Changing a two-helix minibinder against an HTH AsnC-type domain-containing protein

The starting design was a 66-residue minibinder with two helices, laid against an HTH AsnC-type domain-containing protein. All structures and effects on binding described here came from computer prediction, not from measurement.

Target sequence: MGDLPQISEAAGGRTPGGAPDGGSSAGASGVPSGPMALDAIDRQIIALLHENARIPNVDLARAVGVSPSTCLARVRSLRERGVITRYTAEINPLALGFTLQALVSVRIRPGARHLMEQISDELRTQPEVAQLFFLGGSEDFLIHVRVRDSEHVRQFVLKNLSANPAVALTETNLVFEHHTALSAGLRTVL

Starting binder: SLIAELRALLRELRGINDQMFAVWGKMAEVPEGSPEMKEYEAQEEDIFIRNQETFQKILAVMEALQ

Modelled complex:
Amino acid sequence: MGDLPQISEAAGGRTPGGAPDGGSSAGASGVPSGPMALDAIDRQIIALLHENARIPNVDLARAVGVSPSTCLARVRSLRERGVITRYTAEINPLALGFTLQALVSVRIRPGARHLMEQISDELRTQPEVAQLFFLGGSEDFLIHVRVRDSEHVRQFVLKNLSANPAVALTETNLVFEHHTALSAGLRTVL
Amino acid sequence: SLIAELRALLRELRGINDQMFAVWGKMAEVPEGSPEMKEYEAQEEDIFIRNQETFQKILAVMEALQ
């Protein structure tokens, strides 16, 4: 173990403040202890990253009043504790030409229900899929998709659902955005 | 239950969309700027509003199911 005996150093040293072992059990004074305990610096970091996840670490550290190395350690700790789950970008679907939404209800054959988790996992990897929900009953799940047009939703259903022998039935319902320019475009192509 | 509510909203959305397709079919048969077209445009606007309202209810139920 390479740890120093605490007693001989303590006699000289000073087991001063910052005794880290006991501190870990106590957390920050006046703040609840536990895996998700957040101090004021942690909360400031979270707020700034929520506003701009691309903030440079030096600017983040300055804003919260710590050294850059301390800030990096705090951010890493927040990720390791699961407080920060992932970084992502919000992509405007209209910029990709995804102007149409649809809700696709899916029924899996009774003899193939053991495959539902596998099928849902594969569907979640598709770029069209925004959300997927298990329902049970007469439909097994509901898929929210974003697509370019009605042909794109047809190809999505064909490729990912109709071609799968485990799928008994699908039902697709379109969603229309309420914008004058978008409405005119949908009317022209539909 | 939330799932029963979701199914009812999905049926409602399907009905709203059927109405829209019917209106668009009629619009294709009349002249631009005619009194008939203006009437259909008013129906279209109402149907867009109902479609979006129903979709927002569906989203709210889906969020509550998570």

The binder's Leu6, Leu10, Phe55, Ile58 and Met62 covered a strand surface that included the target's Leu103, Phe133 and Leu142. Further along, binder side chains surrounded the target's Phe176, while the binder's Asn17 and Asn51 hydrogen-bonded to the target backbone. Each mutant was compared with the parent, the best design up to that point.

Mutant 1 combined Arg14Tyr and Ile49Met. In the first helix, Arg14 had grazed the target's Glu171 and Asn173; in the second, Ile49 had no lasting contact. Computed binding went down, and no reliable pose emerged. Losing a positive charge near the target's Glu171 may have mattered, but the changes were not tested separately.

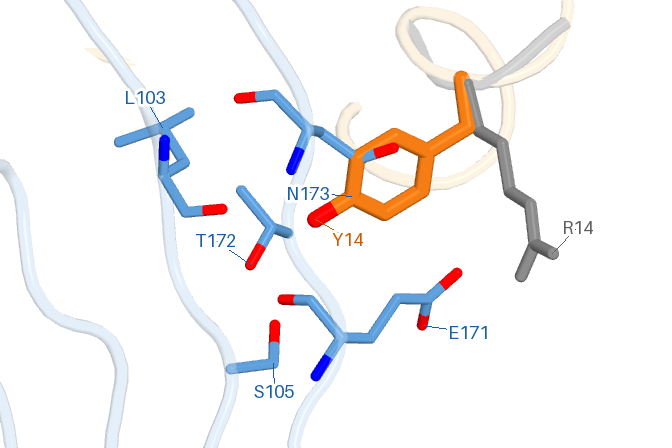
Arg14Tyr overlaid on the parent's pose near the target's Glu171 and Asn173, with the old side chain gray, the new one orange and target residues blue. Dashes in these pictures mark polar contacts in a single prediction; some don't hold up in repeat predictions, and the text doesn't count them.

Mutant 2 carried Glu44Asp, shortening a second-helix residue that formed a salt bridge with the target's Arg187. The change was predicted to be harmful. The pose was uncertain, though aspartate may have kept the charge without the reach to use it.

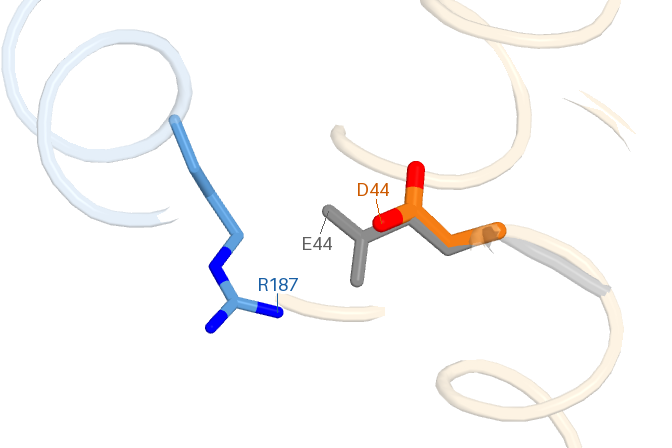
Glu44Asp overlaid on the parent's pose beside the target's Arg187.

Mutant 3 paired Glu32Pro with Phe48Ile. Glu32 lay in the connecting loop, away from the target, while Phe48 rested against the target's Phe176, His178 and Ser183. Predicted binding was much stronger, and this became the parent. Ile48 touched the target's Phe176, Glu177 and His178, and the binder's Arg14 and Asn17 settled against the target's Asn173. Isoleucine may have fitted better, or proline, which made no steady contact, may have stiffened the loop.

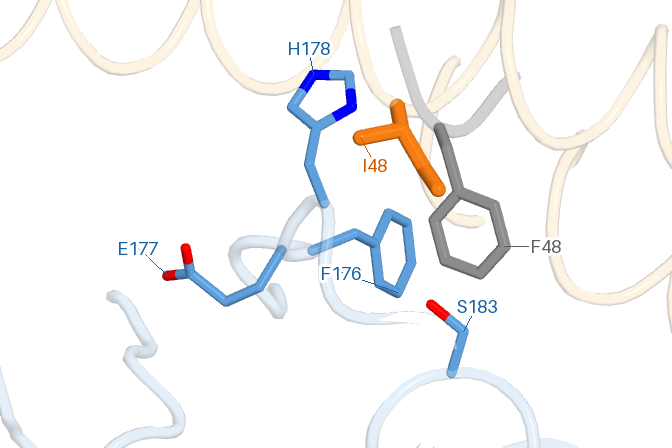
Phe48Ile with the target's Phe176, Glu177, His178 and Ser183.

Mutant 4 introduced Glu63Asn near the end of the second helix, where the glutamate had no consistent target partner. Computed binding went up, and the change was kept. Asn63 only brushed the target's Gln131, and the binder's Leu13 gained contact with the target's Leu103. These small differences did not clearly explain the gain.

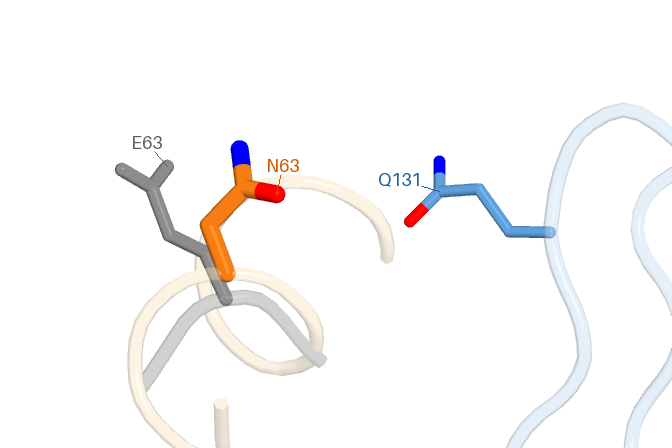
Glu63Asn near the target's Gln131.

Mutant 5 made the change Met20Gln at a first-helix residue lying against the target's Phe176. It was predicted to diminish binding greatly, and the binder could not be placed with confidence. A polar amide was probably a poor substitute for greasy methionine beside that ring.

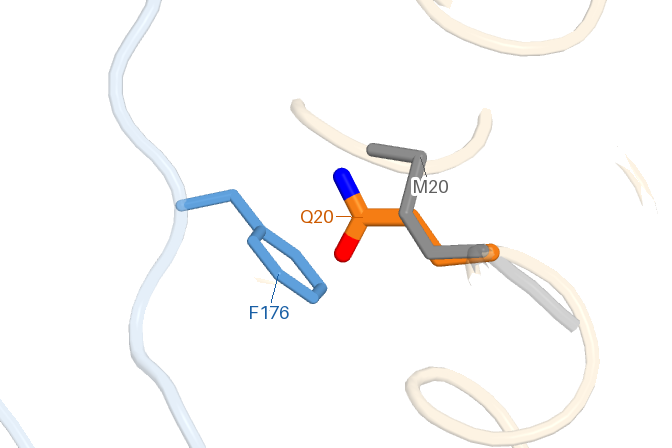
Met20Gln overlaid on the parent's pose beside the target's Phe176.

Mutant 6 carried Arg7Ile, early in the first helix, where arginine lightly touched the target's Leu135 and Gly136. Computed binding fell sharply, with no dependable pose. So light a contact hardly explained this, although a long, charged side chain may have suited the backbone and nearby Glu139 of that target loop.

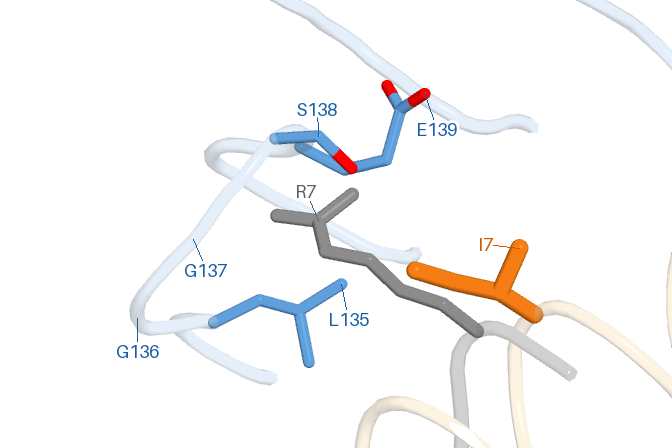
Arg7Ile beside the target's loop from Leu135 to Glu139.

Mutant 7 replaced the salt-bridge partner of the target's Arg187 through Glu44Tyr. Predicted binding was weaker. Tyr44 lay against the target's Ala181 and Leu182 and hydrogen-bonded to the latter's backbone, but the binder's Trp24 traded the target's Arg187 and Leu190 for Gly185 and Val189. The bulky ring may have disturbed more packing than it added.

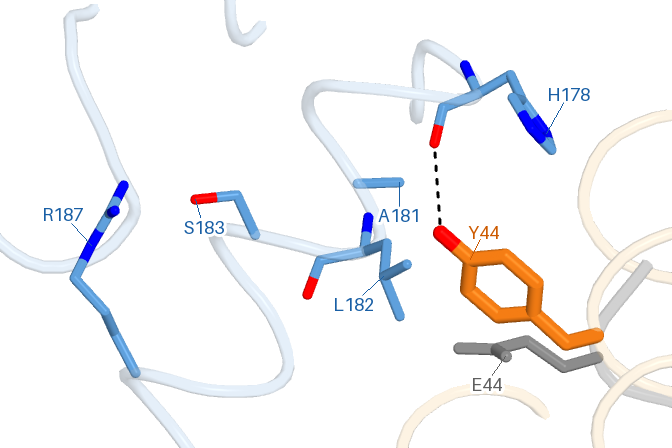
Glu44Tyr with the target's His178, Ala181, Leu182, Ser183 and Arg187.

Mutant 8 joined Trp24Met to Asn51Gln. Trp24, in the first helix, had covered the target's Phe176, Leu186, Arg187 and Leu190; Asn51, in the second, had hydrogen-bonded to the backbone of the target's Leu174 and Phe176. The pair was predicted to be very harmful. Gln51 kept both bonds, but Met24 reached only Leu190, and binder positions 17, 24, 48 and 51 all lost packing against Phe176. Uncovering that ring was a plausible cause, to which either change could have contributed.

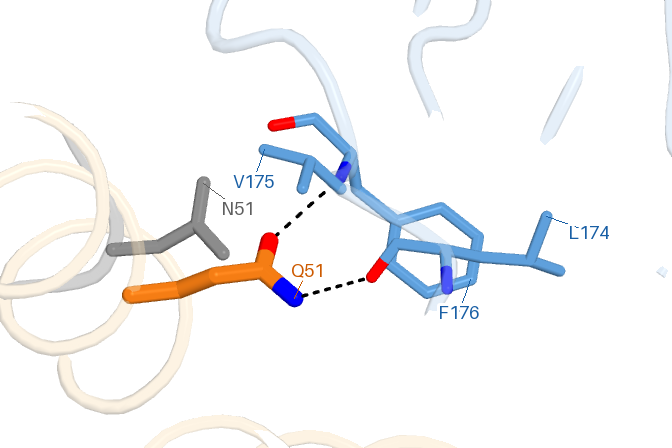
Asn51Gln beside the target's Leu174, Val175 and Phe176.

Mutant 9 combined Trp24Phe, at the same broad contact, with Phe55Met. Phe55, in the second helix, had sat among the target's Gln101, Leu103, His144 and Val175. Computed binding went down steeply. Phe24 no longer reached Phe176 and Met55 lost Gln101, suggesting that the smaller side chains covered too little, despite a new hydrogen bond from the binder's Glu44 to the target's Ser183.

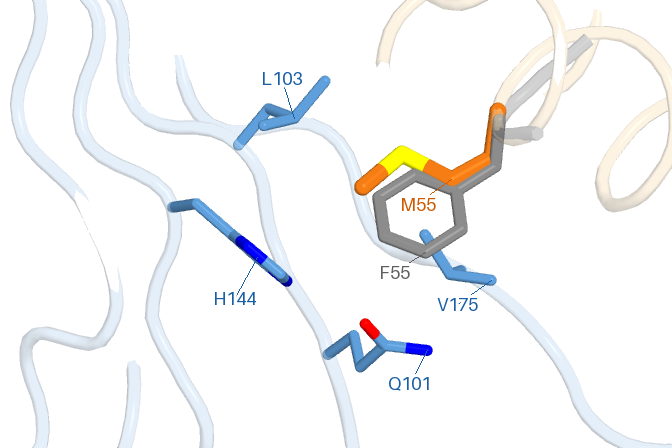
Phe55Met among the target's Gln101, Leu103, His144 and Val175.

Mutant 10 carried Leu13Thr, at a first-helix residue touching the target's Leu103 and Asn173. This was predicted to diminish binding. Thr13 retained only Asn173, and the binder's Asn51 lost its hold on the target's Leu174 and Val175. Threonine was probably too small and polar to fill the space.

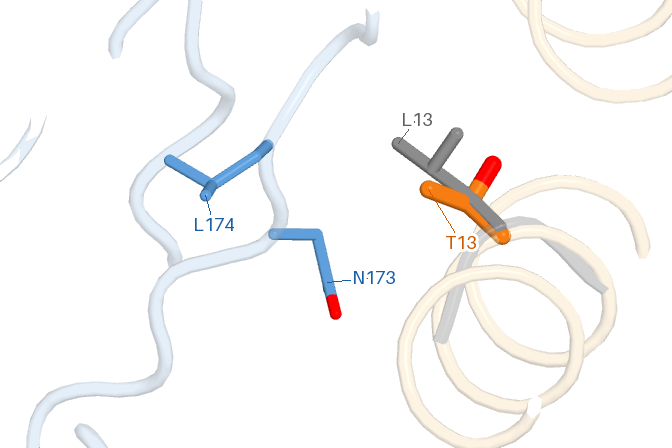
Leu13Thr near the target's Asn173 and Leu174, with the parent overlaid on the new pose.

Mutant 11 introduced Glu45Ser, where the second-helix glutamate hydrogen-bonded to the target's His178. The change was predicted to be harmless but no improvement, so the parent stayed. Ser45 made no steady contact, suggesting that the bond had been worth little.

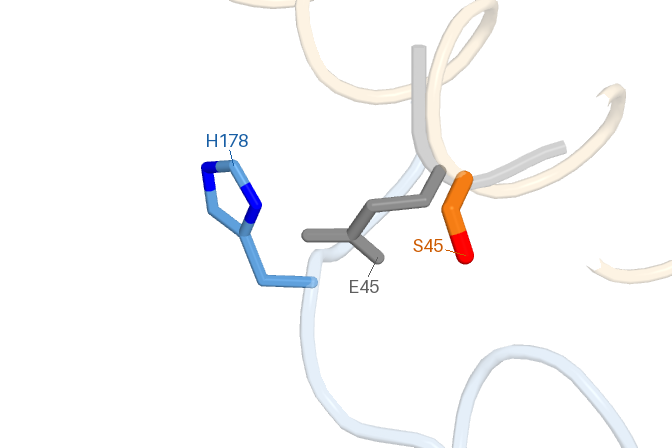
Glu45Ser near the target's His178.

Mutant 12 paired Asn17Gln with Glu44Asp. Asn17 had touched the target's Asn173 and Phe176 and bonded to the Leu174 backbone, while Glu44 paired with the target's Arg187. Predicted binding was far weaker, and the pose was unreliable. Glutamine may have been too long for the backbone bond, but Asp44 had already been unfavorable alone.

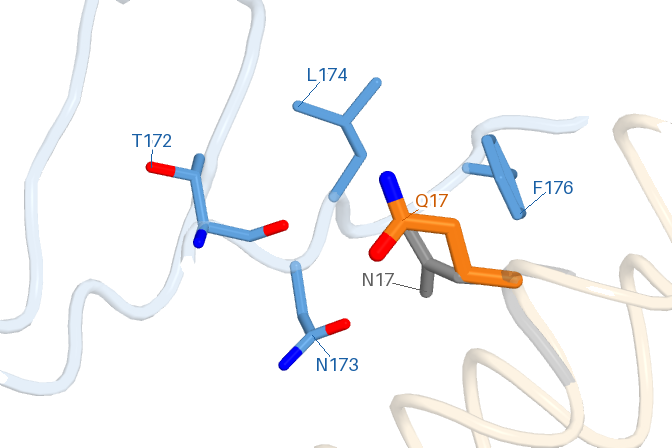
Asn17Gln overlaid on the parent's pose beside the target's Thr172, Asn173, Leu174 and Phe176.

Mutant 13 brought together Leu13Phe and Glu44Lys, altering the residue against the target's Leu103 and Asn173 and the one bridging to its Arg187. The pair was predicted to boost binding and became the parent. Phe13 kept leucine's contacts and added the target's Leu174 and Val175. Lys44 had no steady partner, but the binder's Asp18 took over the salt bridge, while Trp24 left the target's Leu186 and Arg187. Fuller packing at position 13 was a likely benefit, though neither change was isolated.

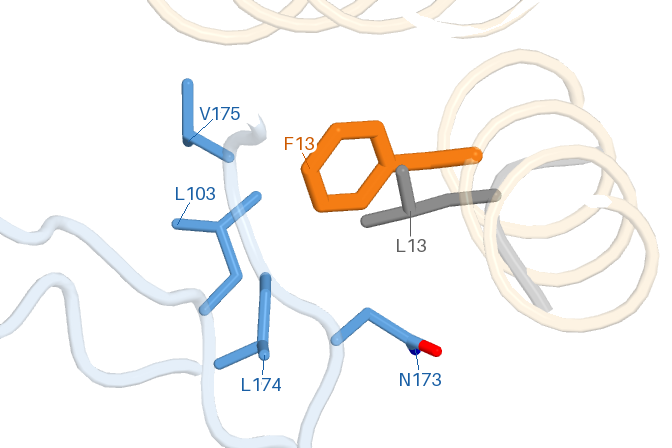
Leu13Phe among the target's Leu103, Asn173, Leu174 and Val175.

Mutant 14 combined Phe21Tyr and Asn51Phe. Phe21, in the first helix, had nestled against the target's Leu182, Leu186 and Arg187, and Asn51 supplied two bonds to the target backbone. Computed binding dropped greatly, leaving no trustworthy pose. Phenylalanine's side chain could not make those bonds, and tyrosine's hydroxyl may have added to the cost.

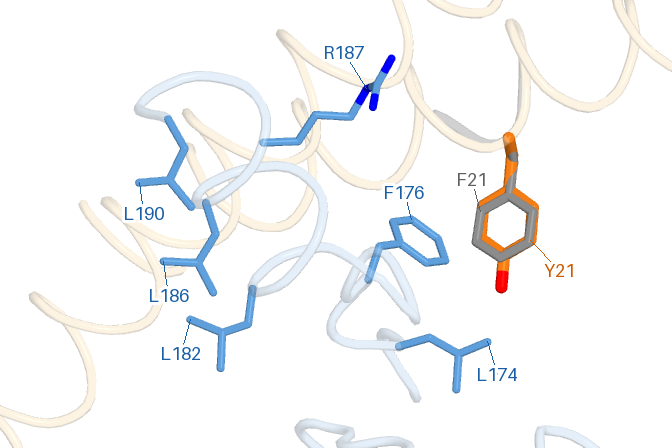
Phe21Tyr with the target's Leu174, Phe176, Leu182, Leu186, Arg187 and Leu190.

Mutant 15 paired Phe21Tyr with Phe55Leu, changing the rings that touched the target's Leu182, Leu186 and Arg187 and its Gln101, Leu103, His144 and Val175, respectively. Predicted binding was weaker. Tyr21 lost Leu186, and Leu55 lost His144, which the binder's Leu59 picked up. Either the added polarity or the reduced bulk could have been responsible.

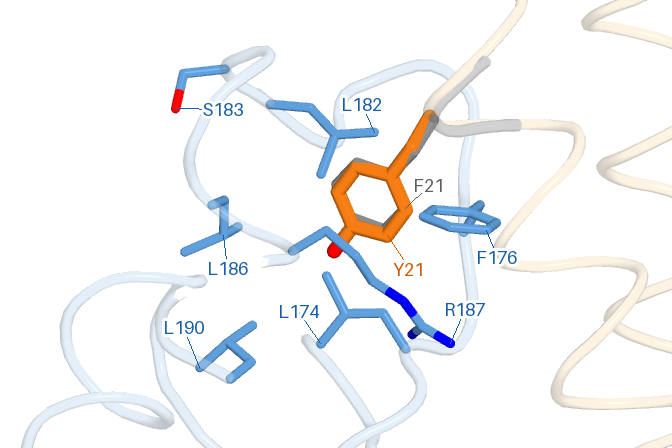
Phe21Tyr with the target's Phe176, Leu182, Ser183, Leu186 and Arg187.

The best design was mutant 13, carrying Leu13Phe, Glu32Pro, Glu44Lys, Phe48Ile and Glu63Asn. Its interface was modelled with confidence, and its predicted binding was much stronger than the starting design's.

Final binder: SLIAELRALLREFRGINDQMFAVWGKMAEVPPGSPEMKEYEAQKEDIIIRNQETFQKILAVMNALQ

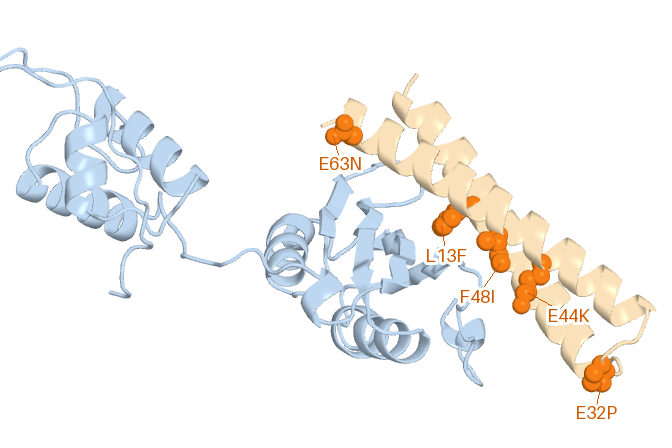
The final complex, with the target pale blue, the binder pale orange and the changed side chains as orange spheres.

Overall, the predictions favored nonpolar cover for the target's strands and Phe176. The binder's Phe13 and Phe55 lay over the target's Leu103 and Val175, Met20 and Ile48 flanked its Phe176, and Phe21 and Trp24 met its Leu182. The predictions also favored keeping Arg7 beside the target's Gly136, and short amides at binder positions 17 and 51 for backbone hydrogen bonds. Evidence for positions 17, 21, 24, 48, 51 and 55 came only from paired changes.

The clearest changes to avoid were polar residues at binder positions 13 and 20, isoleucine at 7, and aspartate or tyrosine at 44. The binder's Glu45 hydrogen bond appeared dispensable, as did the Glu44 salt bridge in a design where Asp18 engaged the target's Arg187 instead.